# Reshaping a minibinder for a YolD-like protein

Picture a tryptophan partway along a helix, its broad ring flanked by glutamates. That was the landmark of our site on the target, a YolD-like family protein from Marinococcus.

Here is the target sequence, possibly one domain of the protein: MNEEQKTIARIIAAEWEKETEDWKQKERLLRKAWAEKHELRLYWKNEENTVVTIGTCTYIDHIKRLIHWKDEQGSYYNVSFEQILSVEKGRGDS

And here is the 64-residue starting binder: SMVRMLKRLGKKNFPEYAKDFEEAFEEAEAAGENGLFVLPRRVKSFPQEEQDVFLKLLKMALNQ

Predicted structure:
Amino acid sequence: MNEEQKTIARIIAAEWEKETEDWKQKERLLRKAWAEKHELRLYWKNEENTVVTIGTCTYIDHIKRLIHWKDEQGSYYNVSFEQILSVEKGRGDS
Amino acid sequence: SMVRMLKRLGKKNFPEYAKDFEEAFEEAEAAGENGLFVLPRRVKSFPQEEQDVFLKLLKMALNQ
């Protein structure tokens, strides 16, 4: 058994597991907000900028790995999982 | 090698996904010593369900 390959595999597994758990927590917040009819604060990358928008997630596409986001002005965005930096409860819970 | 172990475990434990991973494993095997850097990059484009399978394979291989 190659110890270097085991070490690399442990690093990959740890990073992969953290990313998976981070996404699952974001997804749980998105689904909970939809069920409870409240808005979220989405921190995400739009091209080269970090953007903060208040709105709702209207659909999660696990195949394309993106969400449909509607901001409070009524504009729609397709936001990929990788673009999402953070999800927080919106107004009234700051 | 770790790549060959991952391939064997995948065929044994997750045969339903074996076809989807086939090209990724072929590319990783062809990369030799760099296979563990190639394989994750290919799997990152897969649906989330299959990315979860990859993590399970890594954990299984590390417990061998």

Binder helices 3 and 4 met around that tryptophan, W16, while helix 1 lay near the target's N-terminus. In each round, a script mutated the running best, and the variant was compared with it. Every structure and binding change you will meet was computed, not measured.

## Round 1: L36F

L36F made predicted binding far weaker. The leucine, on binder helix 3, had rested against target Q5 and I8; with phenylalanine, no reliable pose emerged. Perhaps the rigid ring was too bulky to lie so close to the target helix.

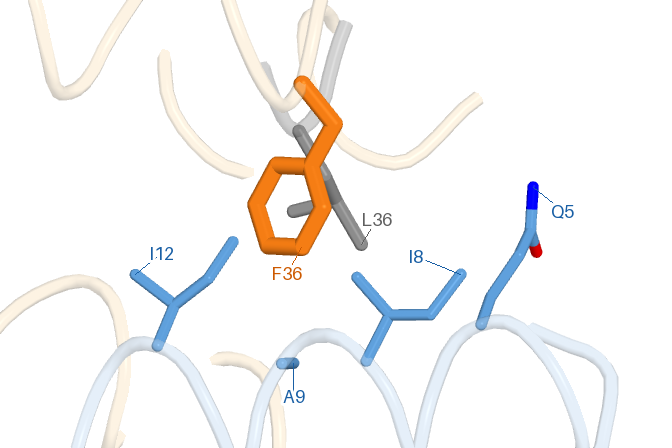
L36F, with the old side chain in gray, the new one in orange and target Q5, I8, A9 and I12 in blue. Only one of the repeated predictions is pictured each time, with dashes for its possible hydrogen bonds; the text follows the consensus of the predictions, so the two can differ.

## Round 2: D52A/L55E/L62K

D52A/L55E/L62K, all on helix 4, ranked far worse, with no dependable pose. Binder D52 had grazed target T20, L55 had covered target A13, W16 and E17, and L62 had met target K6, A9 and R10. Both new charges may have faced like charges, though neither was tested alone.

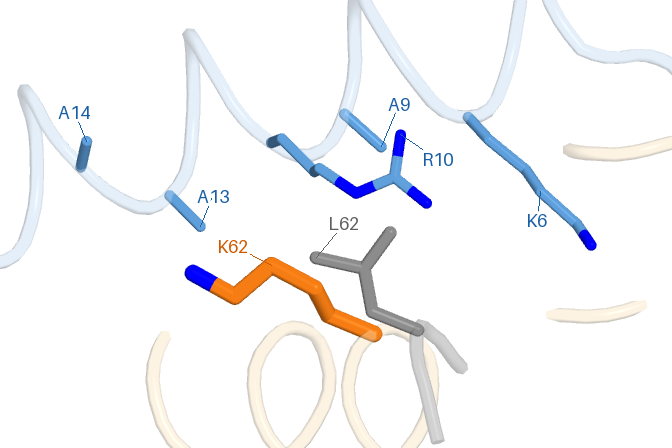
L62K laid onto the earlier pose, near target K6, A9 and R10.

## Round 3: P47L/Q51A/D52T/L62Y

Predicted binding was much weaker with P47L/Q51A/D52T/L62Y, and the binder's placement became uncertain. On helix 4, Q51 had touched target W16 and R65 and made a backbone hydrogen bond with W16. Alanine could have lost that packing, or tyrosine could have crowded the L62 site; the mutations could not be separated.

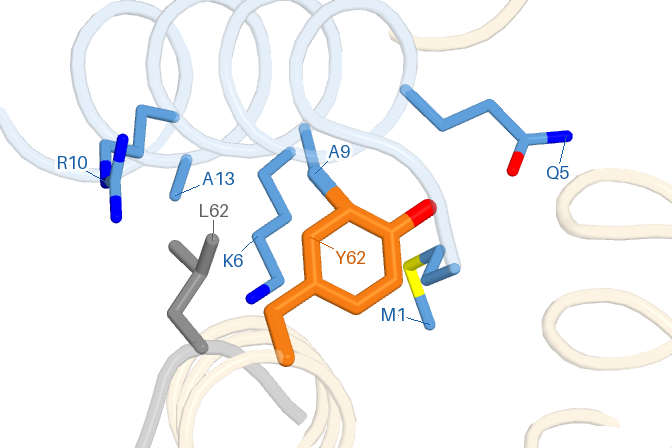
L62Y beside target K6, A9, R10 and A13.

## Round 4: Q48L

Q48L ranked worse. This helix 4 glutamine had hydrogen-bonded to target R65, whereas leucine leaned on target W23. Extra packing also appeared against target M1 and W16, so the lost polar bond seemed to be worth more than the added nonpolar contact.

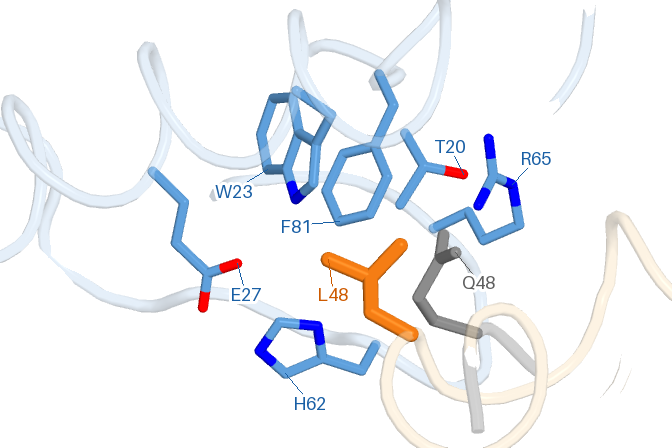
Q48L among target W23, H62, R65 and F81.

## Round 5: F37W/L55V/L58I

With F37W/L55V/L58I, predicted binding was far weaker and no convincing complex formed. Binder F37 had contacted target I8, while L55 and L58 had lain along target I12, A13, W16 and E17. Notice that all three positions stayed hydrophobic. Shape may have mattered: tryptophan is larger, and beta-branched residues suit helices less well than leucine.

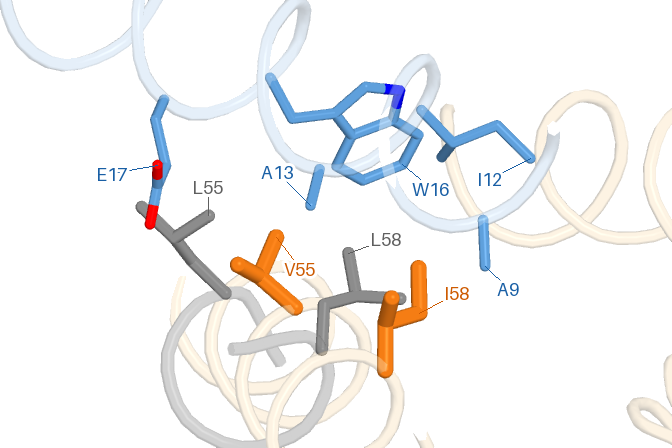
L55V/L58I facing target I12, A13, W16 and E17.

## Round 6: P40D/P47L/D52S/L62Q

P40D/P47L/D52S/L62Q ranked much worse and could not be placed reliably. P40, on binder helix 3, had touched target I12. An aspartate there may have been repelled by nearby target E15, and glutamine at binder position 62 may have packed less well than leucine.

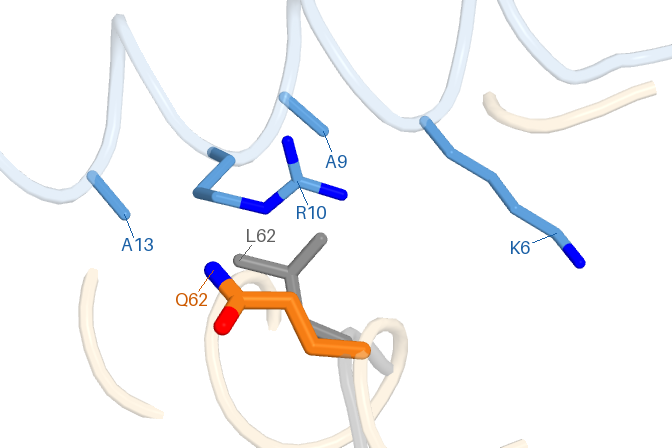
L62Q near target K6, A9, R10 and A13.

## Round 7: K19F/P40K/V43I

K19F/P40K/V43I left predicted binding about level and was not kept. Binder K40 retained target I12, reached W16 and formed salt bridges with E15 and E19. Binder I43 touched W16 as valine had, and position 19, on helix 2, stayed off the interface. However, binder K44 now sat near target R65, a like-charge pairing that may have offset the gains.

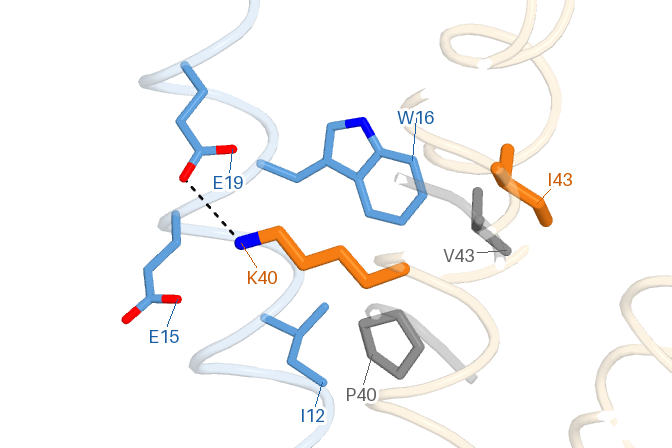
P40K/V43I with target I12, E15, W16 and E19.

## Round 8: S1H/F37M/K44Y/L55K

S1H/F37M/K44Y/L55K gave far weaker predicted binding and no trustworthy pose. On binder helix 3, K44 had lain against target W16 and paired with E19. Tyrosine could not supply that salt bridge, one plausible cost alongside altered packing at binder positions 37 and 55.

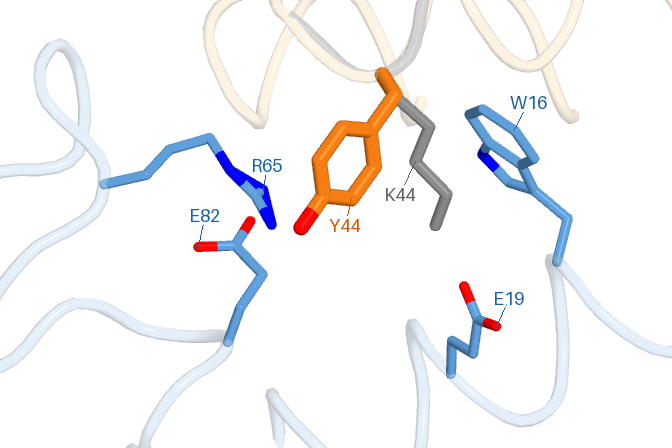
K44Y laid onto the earlier pose, near target W16, E19 and R65.

## Round 9: V43I/Q51E/F54Y

V43I/Q51E/F54Y ranked far worse, leaving the pose unresolved. All three original residues had touched target W16. Since V43I had been tolerated in round 7, suspicion fell on the new charge and hydroxyl beside the ring.

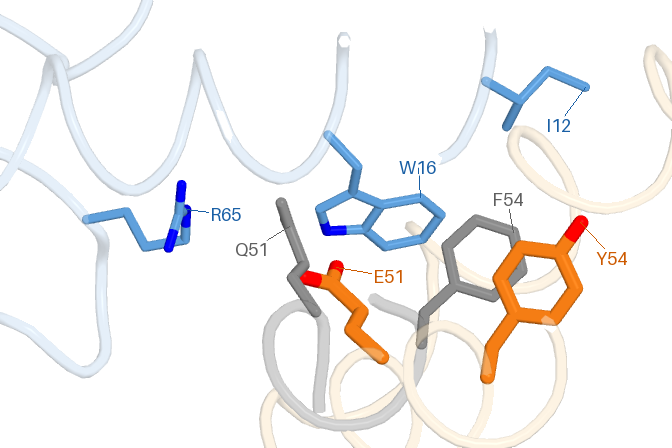
Q51E/F54Y around target I12, W16 and R65.

## Round 10: V43P

V43P alone made predicted binding much weaker. Valine had pressed on target W16 from helix 3, and the variant had no credible placement. Proline lacks the backbone hydrogen used in helical bonding, so it probably distorted this stretch.

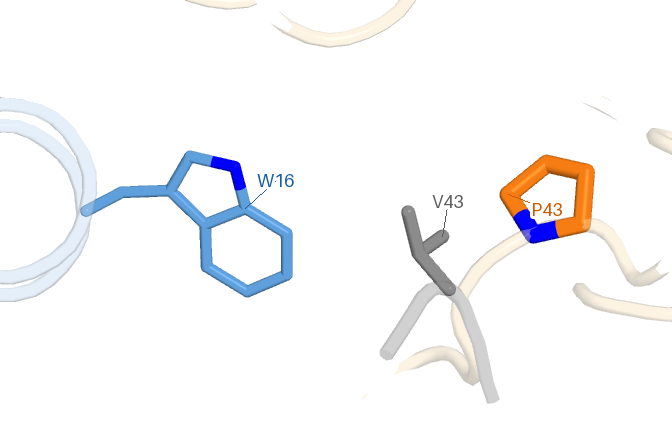
V43P laid onto the earlier pose beside target W16.

## Round 11: S1Q/M2I/Q48R/K59A

The ranking was far worse for S1Q/M2I/Q48R/K59A, whose pose was uncertain. Binder M2 had nestled against target Q5, K6 and A9, Q48 had bonded to target R65, and K59 had paired with target E17. Poorer packing, arginine facing arginine and a missing salt bridge were all possible causes.

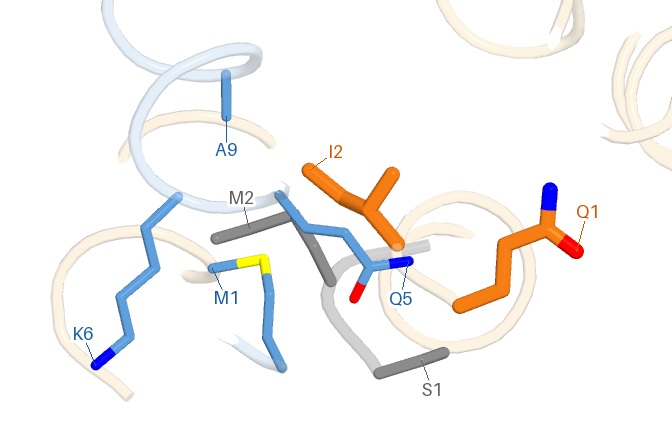
S1Q/M2I near target M1, Q5, K6 and A9.

## Round 12: M5A/F37I/V43L/D52Q

Predicted binding was weaker with M5A/F37I/V43L/D52Q. Binder Q52 gained a hydrogen bond to target T20, but I37 let go of target I8 and L43 only grazed target W16. Binder Q51 also lost its backbone bond with W16. The new bond apparently did not repay those losses.

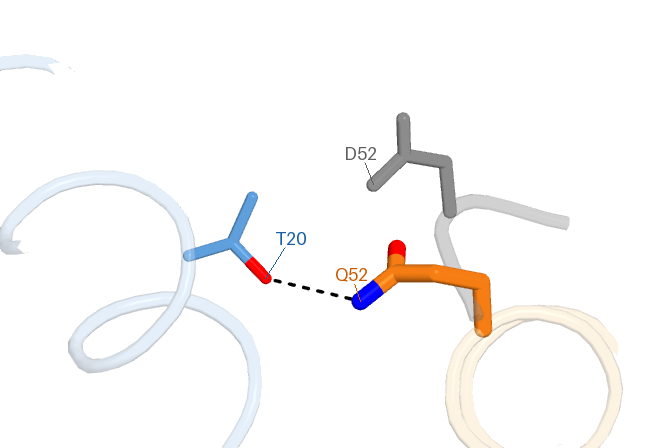
D52Q beside target T20.

## Round 13: P40R

P40R ranked better and replaced the starting design as the running best. Where proline had touched target I12, arginine also lay against W16 and formed a salt bridge with E15. A long stem with a positive tip plausibly suited this nonpolar patch and its acidic rim. Elsewhere, packing grew at target M1 and A9, although binder M2 and Q51 lost backbone hydrogen bonds.

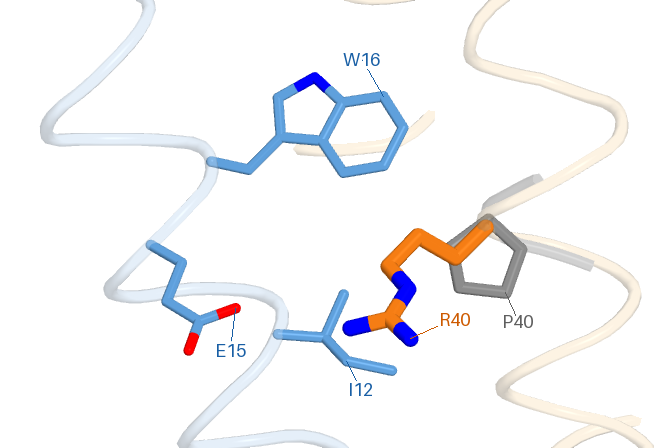
P40R with target I12, E15 and W16.

## Round 14: R40A/V53I/K56E

R40A/V53I/K56E made predicted binding far weaker, with no reliable complex. Binder V53 and K56 had made no lasting target contact, so losing the arginine's reach to target I12, E15 and W16 was the simplest explanation. Effects on helix 4 remained possible.

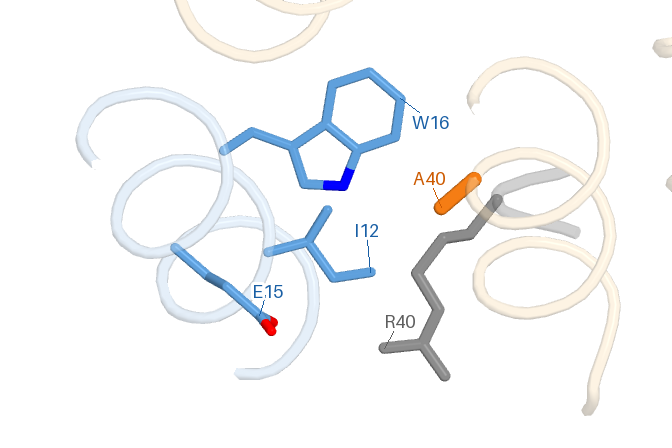
R40A facing target I12, E15 and W16.

## Round 15: Q48F

Q48F ranked worse. In the running best, glutamine had bonded to target R65 and, backbone to backbone, to H62. Phenylalanine traded those bonds for packing against target W23, R65 and F81, while binder Q51 lost touch with R65. As with leucine, nonpolar contact seemed a poor substitute.

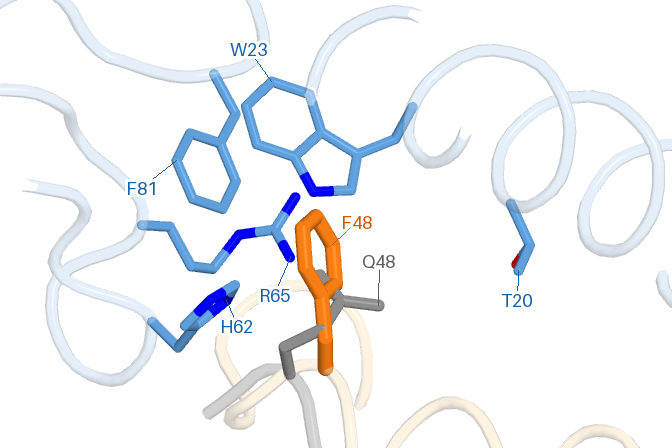
Q48F among target W23, H62, R65 and F81.

## Round 16: N34K/R42M/F46A/P47S

Predicted binding was stronger with N34K/R42M/F46A/P47S, and all four were carried forward. Binder positions 34 and 42 stayed off the interface. In the loop before helix 4, A46 brushed target I63 and R65, and S47 met I63 as proline had. Binder L62 lost contact with target K6. These contacts did not explain the gain.

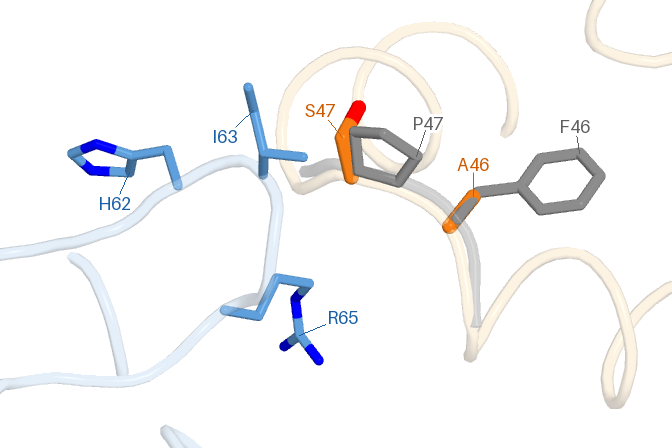
F46A/P47S near target H62, I63 and R65.

## Round 17: L36I/A46L/L62G

L36I/A46L/L62G ranked far worse, and the binder shifted. Its position 36 moved from target Q5, I8 and A9 to I12, E15 and W16. Binder G62 made a backbone hydrogen bond with target R10 in place of leucine's packing, and L46 found no stable partner. Binder F37 and S47 lost their contacts too, suggesting that one or both original leucines had helped hold the alignment.

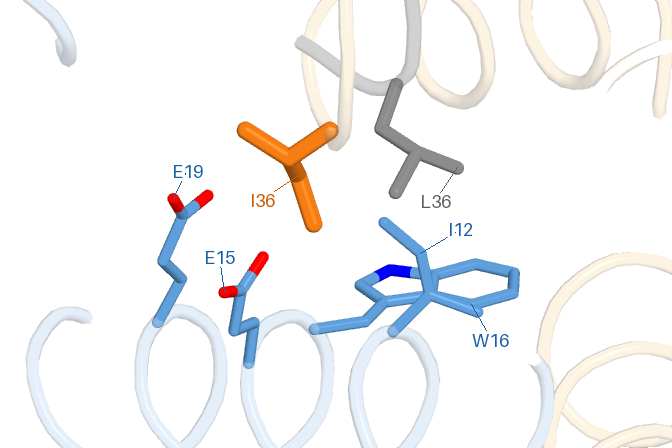
L36I, with the old binder laid onto the new pose, beside target I12, E15, W16 and E19.

## Round 18: F14Y/E49P/L55G

F14Y/E49P/L55G ranked better and became the running best. Binder P49 gained contact with target H62, near the start of helix 4, where proline is more easily accommodated. Binder Y14 remained away from the target, and G55 gave up leucine's packing, only skimming target W16. Meanwhile binder Q48 reached target W23, Q51 recovered its backbone bond with W16, and L58 regained target I12. Glycine may have let the helix settle closer, but no mutation was isolated.

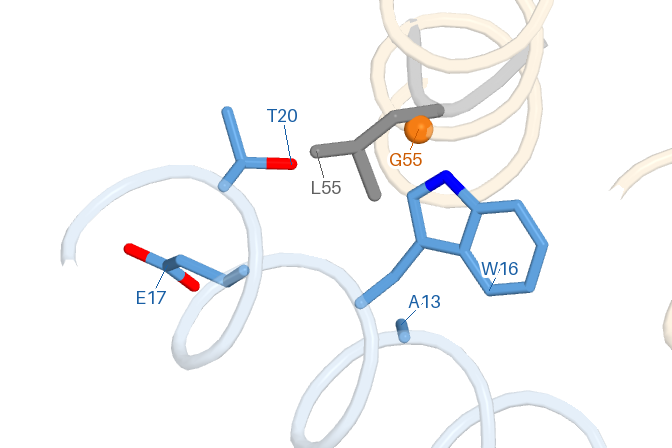
L55G opposite target A13, W16, E17 and T20.

## Round 19: F37Y/R40H/P49T/K59N

With F37Y/R40H/P49T/K59N, predicted binding was much weaker and the pose doubtful. Binder R40 and K59 had paired with target E15 and E17, and their shorter, largely neutral replacements probably could not. Packing against target I8 and H62 may also have suffered.

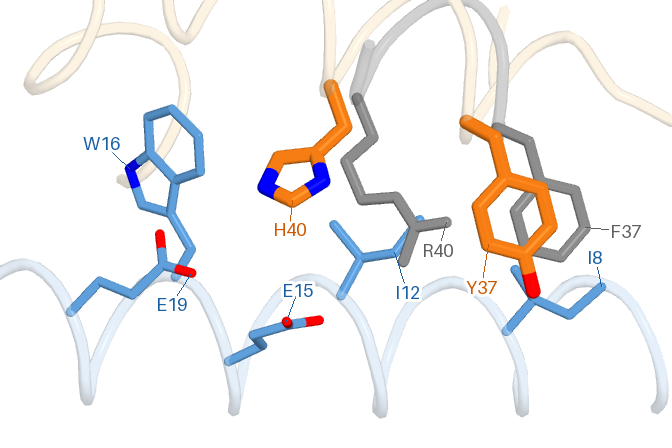
F37Y/R40H with target I8, I12, E15 and W16.

## The design with F14Y/N34K/P40R/R42M/F46A/P47S/E49P/L55G

The overall best came from round 18 and retained the mutations of rounds 13 and 16. It ranked far better than the start, with a confidently predicted interface.

Its sequence was: SMVRMLKRLGKKNYPEYAKDFEEAFEEAEAAGEKGLFVLRRMVKSASQPEQDVFGKLLKMALNQ

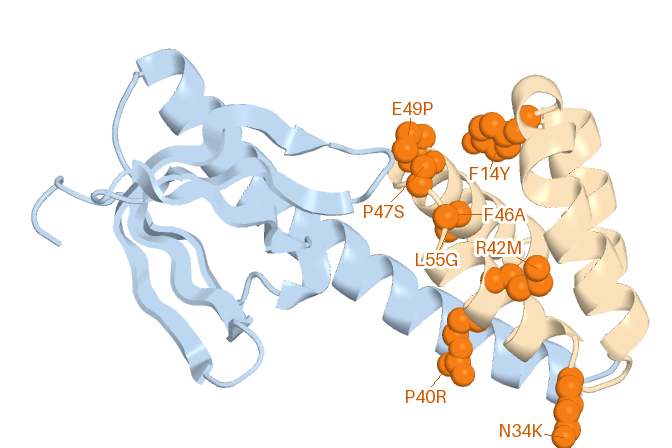
The final complex, with the target in pale blue, the binder in pale orange and side chains changed from the start as orange spheres.

## What this target wanted

So what should you take away? The predictions favored surrounding target W16 with binder V43, F54, Q51 and the long stems of R40 and K44. They favored positive side chains at binder positions 40, 44 and 59, opposite target E15, E19 and E17 respectively. Only P40R was shown to help on its own.

Toward the target's N-terminus, the preferred design kept hydrophobic binder M2, L36, F37, L58 and L62. At the other end, hydrogen-bonding glutamine at binder position 48 outranked leucine and phenylalanine. Position 55 did not need a large side chain, at least alongside its companion mutations.

The clearest things to avoid in the binder were phenylalanine at 36, proline at 43 and hydrophobic replacements at 48. More tentatively, because those mutations came in groups, the predictions discouraged removing salt bridges, bringing like charges together and replacing L62.